The target is the LpdD-like chaperone-like domain-containing protein from Desulfobaculum bizertense.

Target sequence: MGNESHFCFFSQKEEFSRGNIDISCFSLGADASVLISGGETPHIGALALASPHPSLANPAEVSSTCSVLALPQHREDQLARSIALRLAAAWNCVVSVACGIHIDAASSEEIQEIQMVVERLVTDAERSR

Starting minibinder: RADFRFPFRDKSGQPMVVTVYDIDVNDPVEVRIARRPLAIIGPIIGDPEVGRRLLRAFDEFVRENQ

Co-folded model of the target and the binder:
């Protein structure tokens, strides 16, 4: 399809002990939308939107404002925020992140594994653009 | 700099929270950028009363932290 205003510019998945974690990044003009999903019953637990702007404290740097709508007591809100801020700063554009990684009764080791997989996927996504 | 947090319940009773992180309330550009997506939440969830309460709470938060 020839729709250049939104298209996938990065997609990757990585296996872990309880399944897969997928990332997909879509161009929305100069901005981006990122979907991060995985686990047993993926659905959206958090939405984050990061908007970059020049920093008043350090005018040579780009700062970001981040808003998150989430279910309370879910770690996806902090994950979605972290990813949105990081990618908005790296790409200097508005980034939305929809995050839904759900594992029933996950152990602390499985949570760490998820965090490591997400870190690798986001690092590769950051470098793709 | 401060965080804004607004817990609410949607129409089905599901607890939800809106958080805006690390706002410099004395920077009018940051305040305007942070407020813009908050204005959309009421319409998206189909609850204009929650939307009005959210924006009022944000505006009060900005005033109280300046």
């Amino acid at each position: 399809m020839g729709n250049e205003s939104h298209f996938c510019f990065f997609s990757q998945k990585e296996e872990f002990s309880r399944g897969n974690i997928d990332i997909s990044c879509f161009s929305l003009g100069a901005d981006a939308s990122v979907l991060i999903s995985g686990g047993e019953t993926p659905h959206i637990g958090a939405l984050a939107l990061a908007s970059p702007h020049p920093s008043l404290a350090n005018p040579a740097e780009v700062s970001s404002t981040c808003s998150v709508l989430a279910l309370p007591q879910h770690r996806e809100d902090q994950l979605a925020r972290s990813i949105a801020l990081r990618l908005a700063a790296a790409w200097n554009c508005v980034v939305s992140v929809a995050c839904g990684i759900h594992i029933d009764a996950a152990s602390s080791e499985e949570i760490q594994e998820i965090q490591m997989v997400v870190e690798r996927l986001v690092t590769d996504a950051e470098r793709s653009r | 700099r401060a965080d804004f947090r607004f817990p609410f319940r949607d129409k089905s009773g599901q607890p939800m929270v809106v958080t805006v992180y690390d706002i410099d309330v004395n920077d009018p550009v940051e305040v305007r950028i942070a407020r813009r997506p908050l204005a959309i939440i009421g319409p998206i969830i189909g609850d204009p009363e929650v939307g009005r309460r959210l924006l009022r709470a944000f505006d009060e938060f900005v005033r109280e932290n300046q």

All structures and outcomes here were computed, and none was measured in a laboratory.

## Design 1: position 37

Histidine in place of the binder's Pro37 gave a large predicted gain in binding. Proline, in the first helix, had only rested against target Leu49. Histidine kept that contact, reached Ala50 and Ser67, and hydrogen-bonded to Ser51, Ser67 and the Leu49 backbone. Its ring can donate and accept hydrogen bonds, which probably suited this serine-bearing patch of strands. The binder's Tyr21 also shifted, trading contacts with target Cys66 and Val68 for a hydrogen bond to Asp77. This design became the running best.

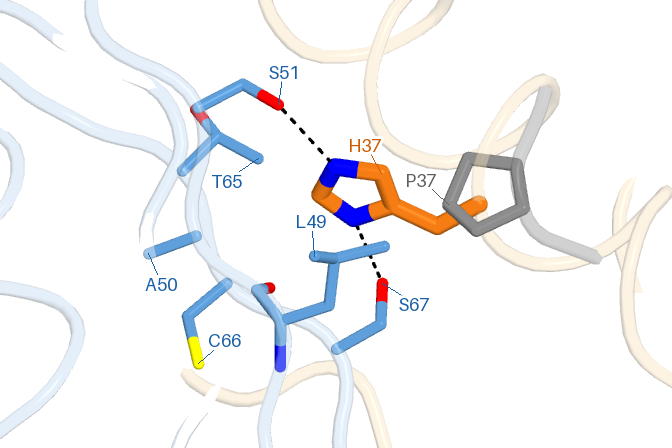
Histidine (orange) in place of Pro37 (gray), with target residues in blue, including Leu49, Ser51 and Ser67. Each close-up shows one of several predicted models, with close polar atoms joined by dashes; the text follows the consensus of the predictions, so the two can differ.

## Design 2: positions 15 and 16

With phenylalanine in place of both Pro15 and Met16, predicted affinity stayed about the same. In the binder's second strand, Phe15 still lay against target Pro72, and Phe16 against Leu69 and Leu71. The rings covered the same nonpolar residues without finding new partners, and the changes were not kept.

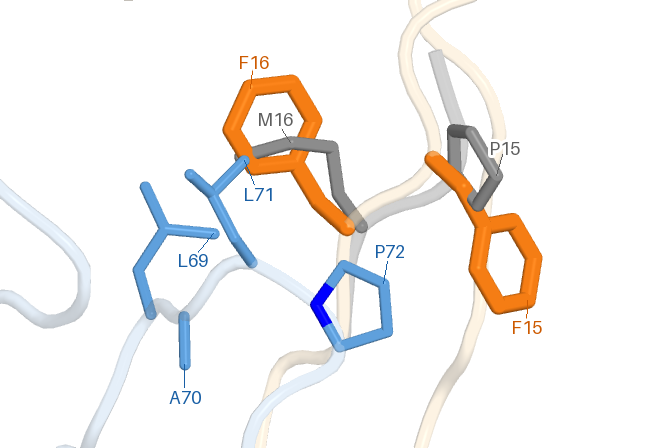
Phenylalanine in place of Pro15 and Met16, beside target Leu69, Leu71 and Pro72.

## Design 3: positions 20 and 37

Threonine in place of Val20 and glutamine in place of His37 left computed binding essentially level. Thr20 turned a packing contact with target Ser67 into a hydrogen bond. Gln37 preserved histidine's hydrogen bonds and added others to the Thr65 and Ser67 backbone, suggesting that an amide could fill the same polar role. The extra bonds brought no net benefit, and the running best stood.

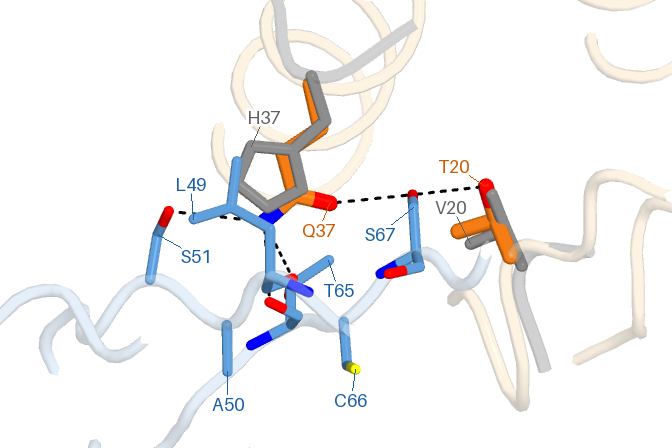
Glutamine in place of His37 and threonine in place of Val20, near target Leu49, Ser51, Thr65 and Ser67.

## Design 4: positions 20 and 39

Threonine in place of Val20, now with glutamine in place of Ala39, made little difference to predicted affinity. Thr20 again hydrogen-bonded to target Ser67, while helix position 39 had no stable contact before or after. The binder's Tyr21 returned to target Cys66 and Val68, and His37 lost its bond to the Leu49 backbone. Neither change was retained.

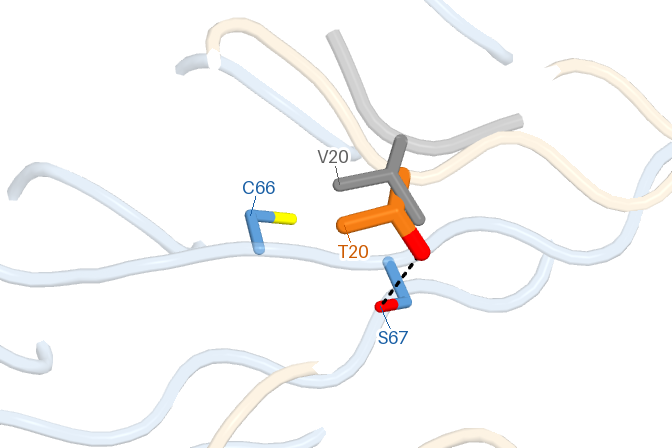
Threonine in place of Val20, with target Cys66 and Ser67.

## Design 5: position 37

Tyrosine in place of His37 was predicted to weaken binding greatly. The binder could no longer be placed reliably on the target, so new contacts could not be read. Tyrosine's longer ring may not have fitted where histidine and glutamine had both reached target Ser51 and Ser67. Histidine stayed.

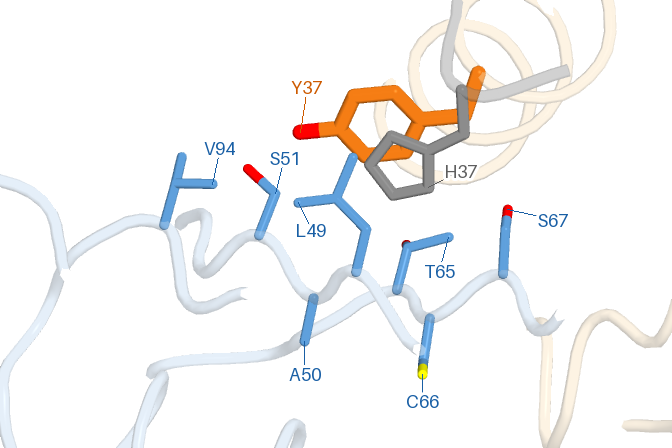
Tyrosine in place of His37, with target residues including Leu49, Ser51 and Ser67.

## Design 6: positions 29 and 33

Computed binding hardly moved with alanine in place of Val29 and valine in place of Ile33. Both changes shortened side chains in the first helix. Ala29 still touched target His53, while Val33 kept Ser51 and Thr65 but no longer reached His53. This patch apparently tolerated less bulk, and the running best was unchanged.

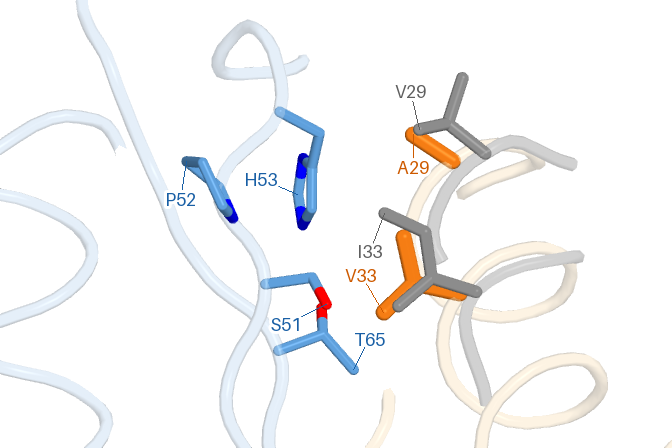
Valine in place of Ile33 and alanine in place of Val29, near target Ser51, His53 and Thr65.

## Design 7: positions 18 and 19

Glutamate in place of Val18 and leucine in place of Thr19 brought a large predicted loss. The position of the binder became uncertain. Val18 had only grazed target Val68 and Leu69, while Thr19 had paired its backbone with Val68. A charge near nonpolar residues, or a bulkier side chain at 19, might have disturbed the strand pairing, but the effects could not be separated. Both changes were dropped.

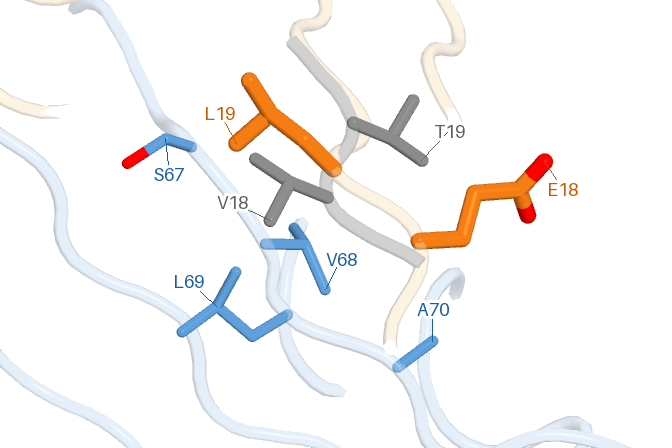
Leucine in place of Thr19 and glutamate in place of Val18, along target Ser67 to Ala70.

## Design 8: position 20

Predicted affinity decreased with leucine in place of Val20. Either side chain lay against target Ser67, so the contacts did not explain the result. Valine and threonine are both compact and branch next to the backbone, a shape that favors strands, and the longer leucine may have fitted less well. Valine remained.

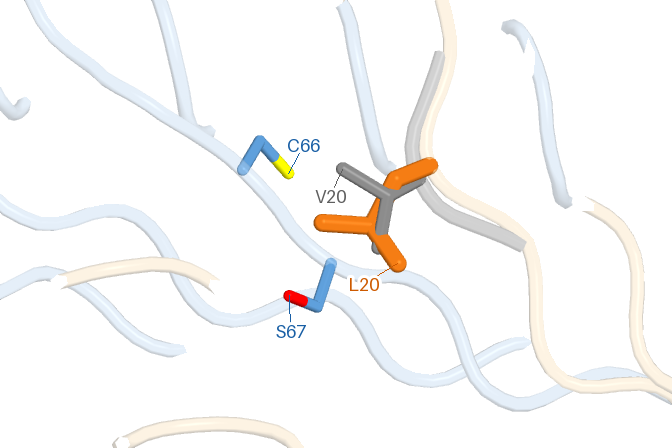
Leucine in place of Val20, beside target Cys66 and Ser67.

## Design 9: positions 19 and 43

Serine in place of Thr19 and glycine in place of Pro43 were predicted to strengthen binding. Ser19 kept the backbone hydrogen bond to target Val68, and position 43, in the first helix, had no lasting contact in either form. The contacts offered no explanation, and neither change could be credited alone. Both were carried forward in the new running best.

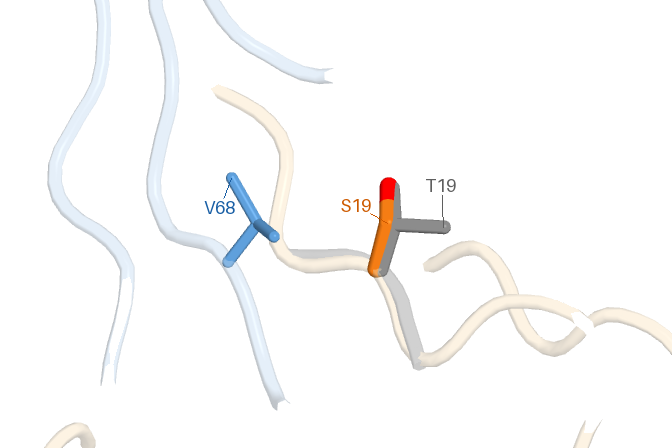
Serine in place of Thr19, with target Val68.

## Design 10: positions 21 and 23

With isoleucine in place of Tyr21 and aspartate in place of Ile23, computed binding went down. Tyr21, in the second strand, had rested on target Arg81 and hydrogen-bonded to it and Asp77. Ile21 lost those bonds, though it still touched Arg81, met Val68 and paired its backbone with Cys66. The binder's Val20 also left target Ser67. Position 23 had no regular partner either way, and the pair was set aside.

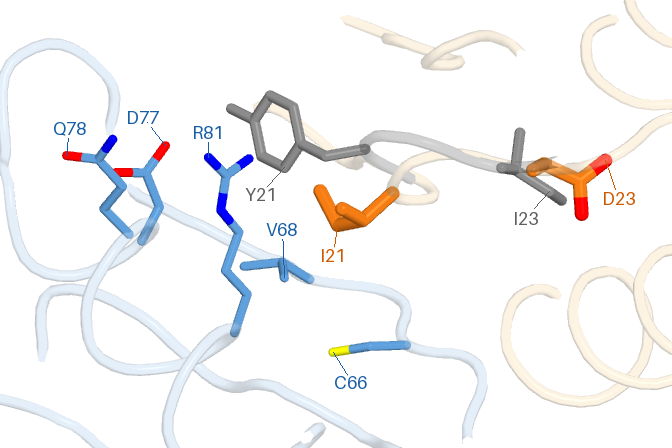
Isoleucine in place of Tyr21 and aspartate in place of Ile23, with target Cys66, Val68, Asp77 and Arg81.

## Design 11: position 23

Aspartate in place of Ile23, on its own, left predicted affinity about where it was. The residue again made no stable contact with the target. This pointed to isoleucine at 21 as the likely cause of the previous loss, perhaps because a flat ring lay better against target Arg81. The running best was retained.

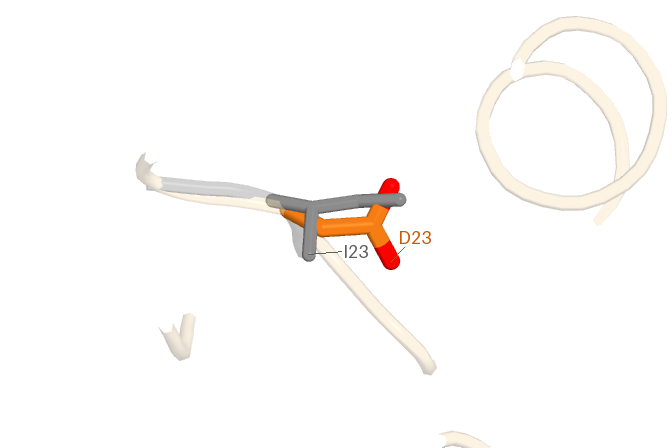
Aspartate in place of Ile23, with no target residue near enough to be drawn.

## Design 12: position 60

Arginine in place of Glu60 had no clear effect on computed binding. Neither residue engaged the target from this site in the second helix, which probably explained why reversing the charge mattered so little. The change was not kept.

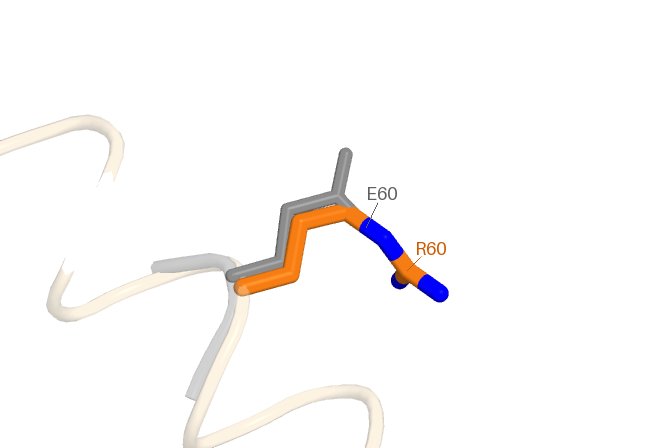
Arginine in place of Glu60, with no target residue close enough to show.

## Design 13: position 33

Predicted affinity held steady with leucine in place of Ile33. Leucine kept target Ser51 and His53 but lost Thr65, while the binder's Ile40 and Ile41 settled against target Leu49 and Ser67. As with valine earlier, the exact shape of this nonpolar side chain seemed unimportant. Isoleucine stayed.

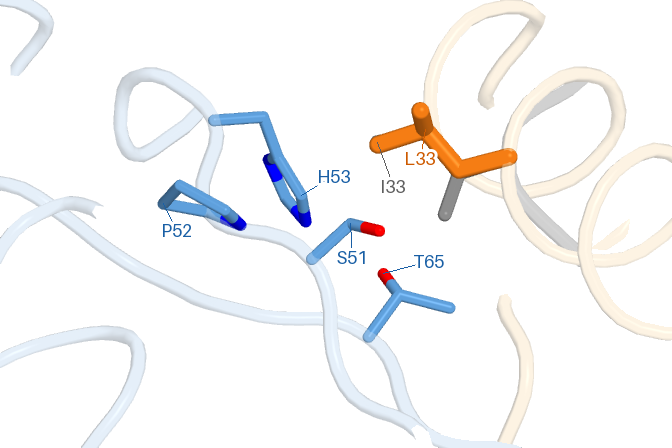
Leucine in place of Ile33, near target Ser51, His53 and Thr65.

## Design 14: positions 22 and 41

Isoleucine in place of Asp22 and leucine in place of Ile41 lowered predicted affinity. Strand position 22 only brushed target Arg81 in both forms. In the first helix, Ile41 had skimmed target Ser67 and Leu69, whereas Leu41 sat against Leu69. Removing a negative charge near Arg81 may have cost something, but the contacts did not identify a cause. Neither change went forward.

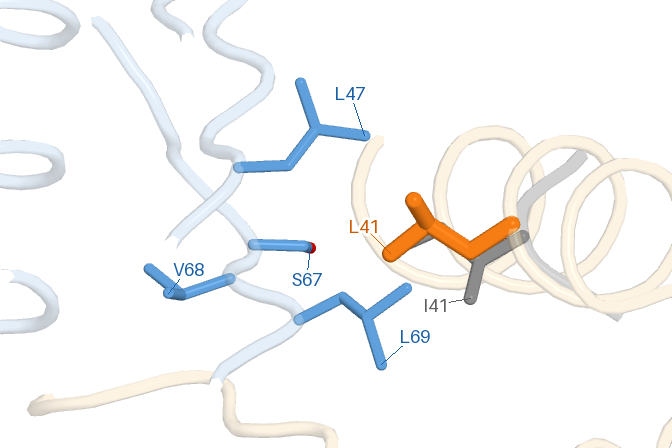
Leucine in place of Ile41, with target Leu47, Ser67 and Leu69.

## Design 15: positions 20 and 38

Threonine in place of Val20 with proline in place of Leu38 produced a predicted loss. Thr20 hydrogen-bonded to target Ser67, as in earlier designs that had held level, so proline was the likelier cause. Position 38 lost its faint contact with Ser67, and neighboring His37 lost target Ala50 and its bond to the Leu49 backbone. Proline cannot donate a backbone hydrogen bond and may have distorted the helix. The running best stood.

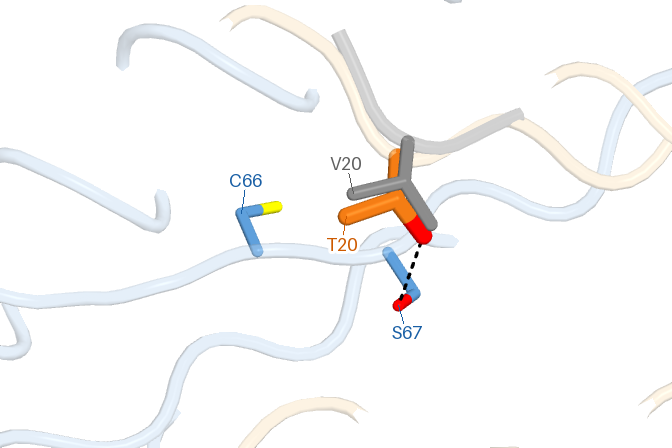
Threonine in place of Val20, next to target Cys66 and Ser67.

## Design 16: positions 24 and 29

With phenylalanine in place of Asp24 and alanine in place of Val29, computed binding was much as before. Phe24, in a loop, lay against target Leu56, which aspartate had scarcely reached, and Ala29 kept His53. The added nonpolar contact yielded no net gain, so the changes were left behind.

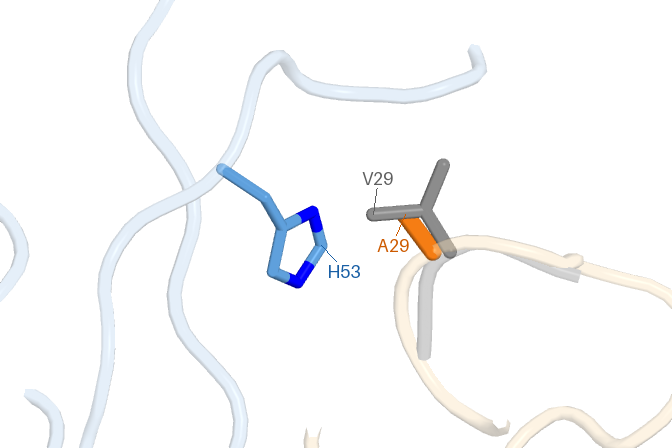
Alanine in place of Val29, beside target His53.

## Design 17: positions 21 and 29

Histidine in place of Tyr21 and leucine in place of Val29 gave no appreciable shift in predicted affinity. His21 rested on target Arg81 without tyrosine's hydrogen bonds, and Leu29 still met His53. Since isoleucine had also lost those bonds but fared worse, the ring at 21 may have mattered more than the bonds. The running best did not change.

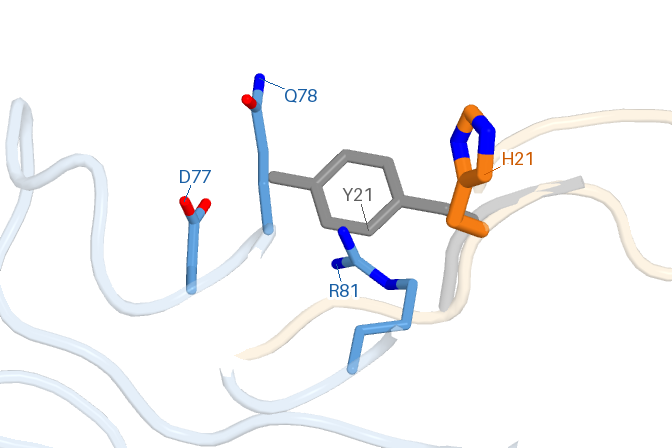
Histidine in place of Tyr21, with target Asp77, Gln78 and Arg81.

## Design 18: positions 14 and 15

Valine in place of Gln14 and leucine in place of Pro15 left computed binding roughly unchanged. The shorter Val14 kept only a glancing contact with target Leu71, while Leu15 covered Pro72 as proline and phenylalanine had. This end of the strand appeared permissive, and neither change was adopted.

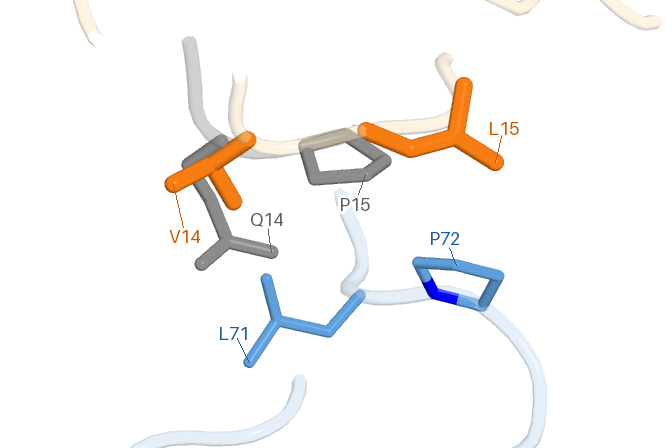
Leucine in place of Pro15 and valine in place of Gln14, near target Leu71 and Pro72.

## Design 19: positions 24 and 30

Predicted affinity was lower with glutamate in place of Asp24 and aspartate in place of Glu30. Glu24 lost the loop's light touch on target Leu56. Asp30 kept His53 and gained a hydrogen bond to Thr65, while the binder's Tyr21 lost its bond to Arg81. Aspartate suits helices less well than glutamate, which may have contributed, but neither change was tested alone. Both were discarded.

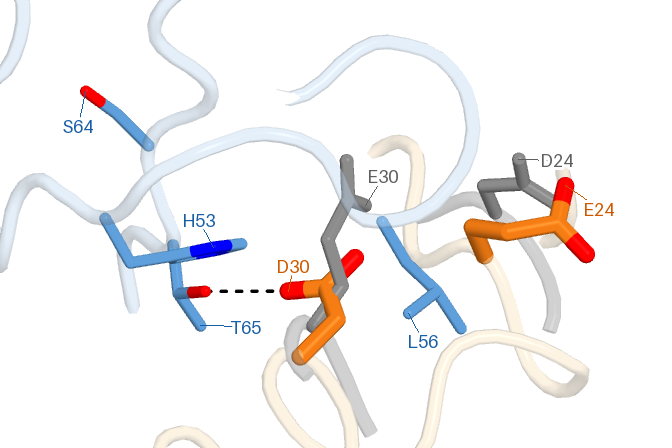
Aspartate in place of Glu30 and glutamate in place of Asp24, with target His53, Leu56 and Thr65.

## What the predictions favor

The best design overall was design 9, carrying His37, Ser19 and Gly43. Its modelled interface was confident, and its predicted affinity was much higher than that of the starting binder.

Final sequence: RADFRFPFRDKSGQPMVVSVYDIDVNDPVEVRIARRHLAIIGGIIGDPEVGRRLLRAFDEFVRENQ

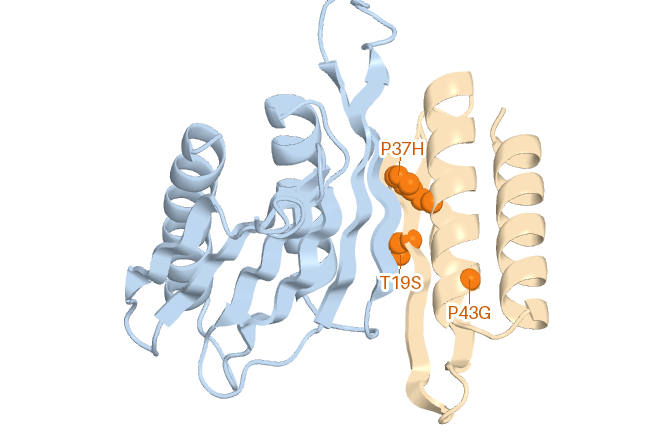
The final complex, with the target in pale blue, the binder in pale orange and the changed side chains as orange spheres.

The predictions favored a binder strand paired with the target's, through backbone hydrogen bonds from Val17 and Ser19 to target Ala70 and Val68. Alongside it, binder Phe8 and Met16 supplied nonpolar cover for target Leu69, with Met16 also reaching Leu71. Position 20 suited a compact valine or threonine against target Ser67, and position 21 an aromatic ring against Arg81. Serine at 19 and glycine at 43 were favored as a pair.

In the first helix, the clearest preference was for a medium-sized polar side chain at 37, histidine or probably glutamine, hydrogen-bonding to target Ser51, Ser67 and the Leu49 backbone. Positions 29 and 33, near target His53, accepted several aliphatic side chains.

The predictions argued against tyrosine at 37 and leucine at 20, and probably against isoleucine at 21 and proline at 38. Glu18 with Leu19, Ile22 with Leu41, and Glu24 with Asp30 were disfavored as pairs. Extra hydrogen bonds or nonpolar contacts did not by themselves guarantee higher predicted affinity.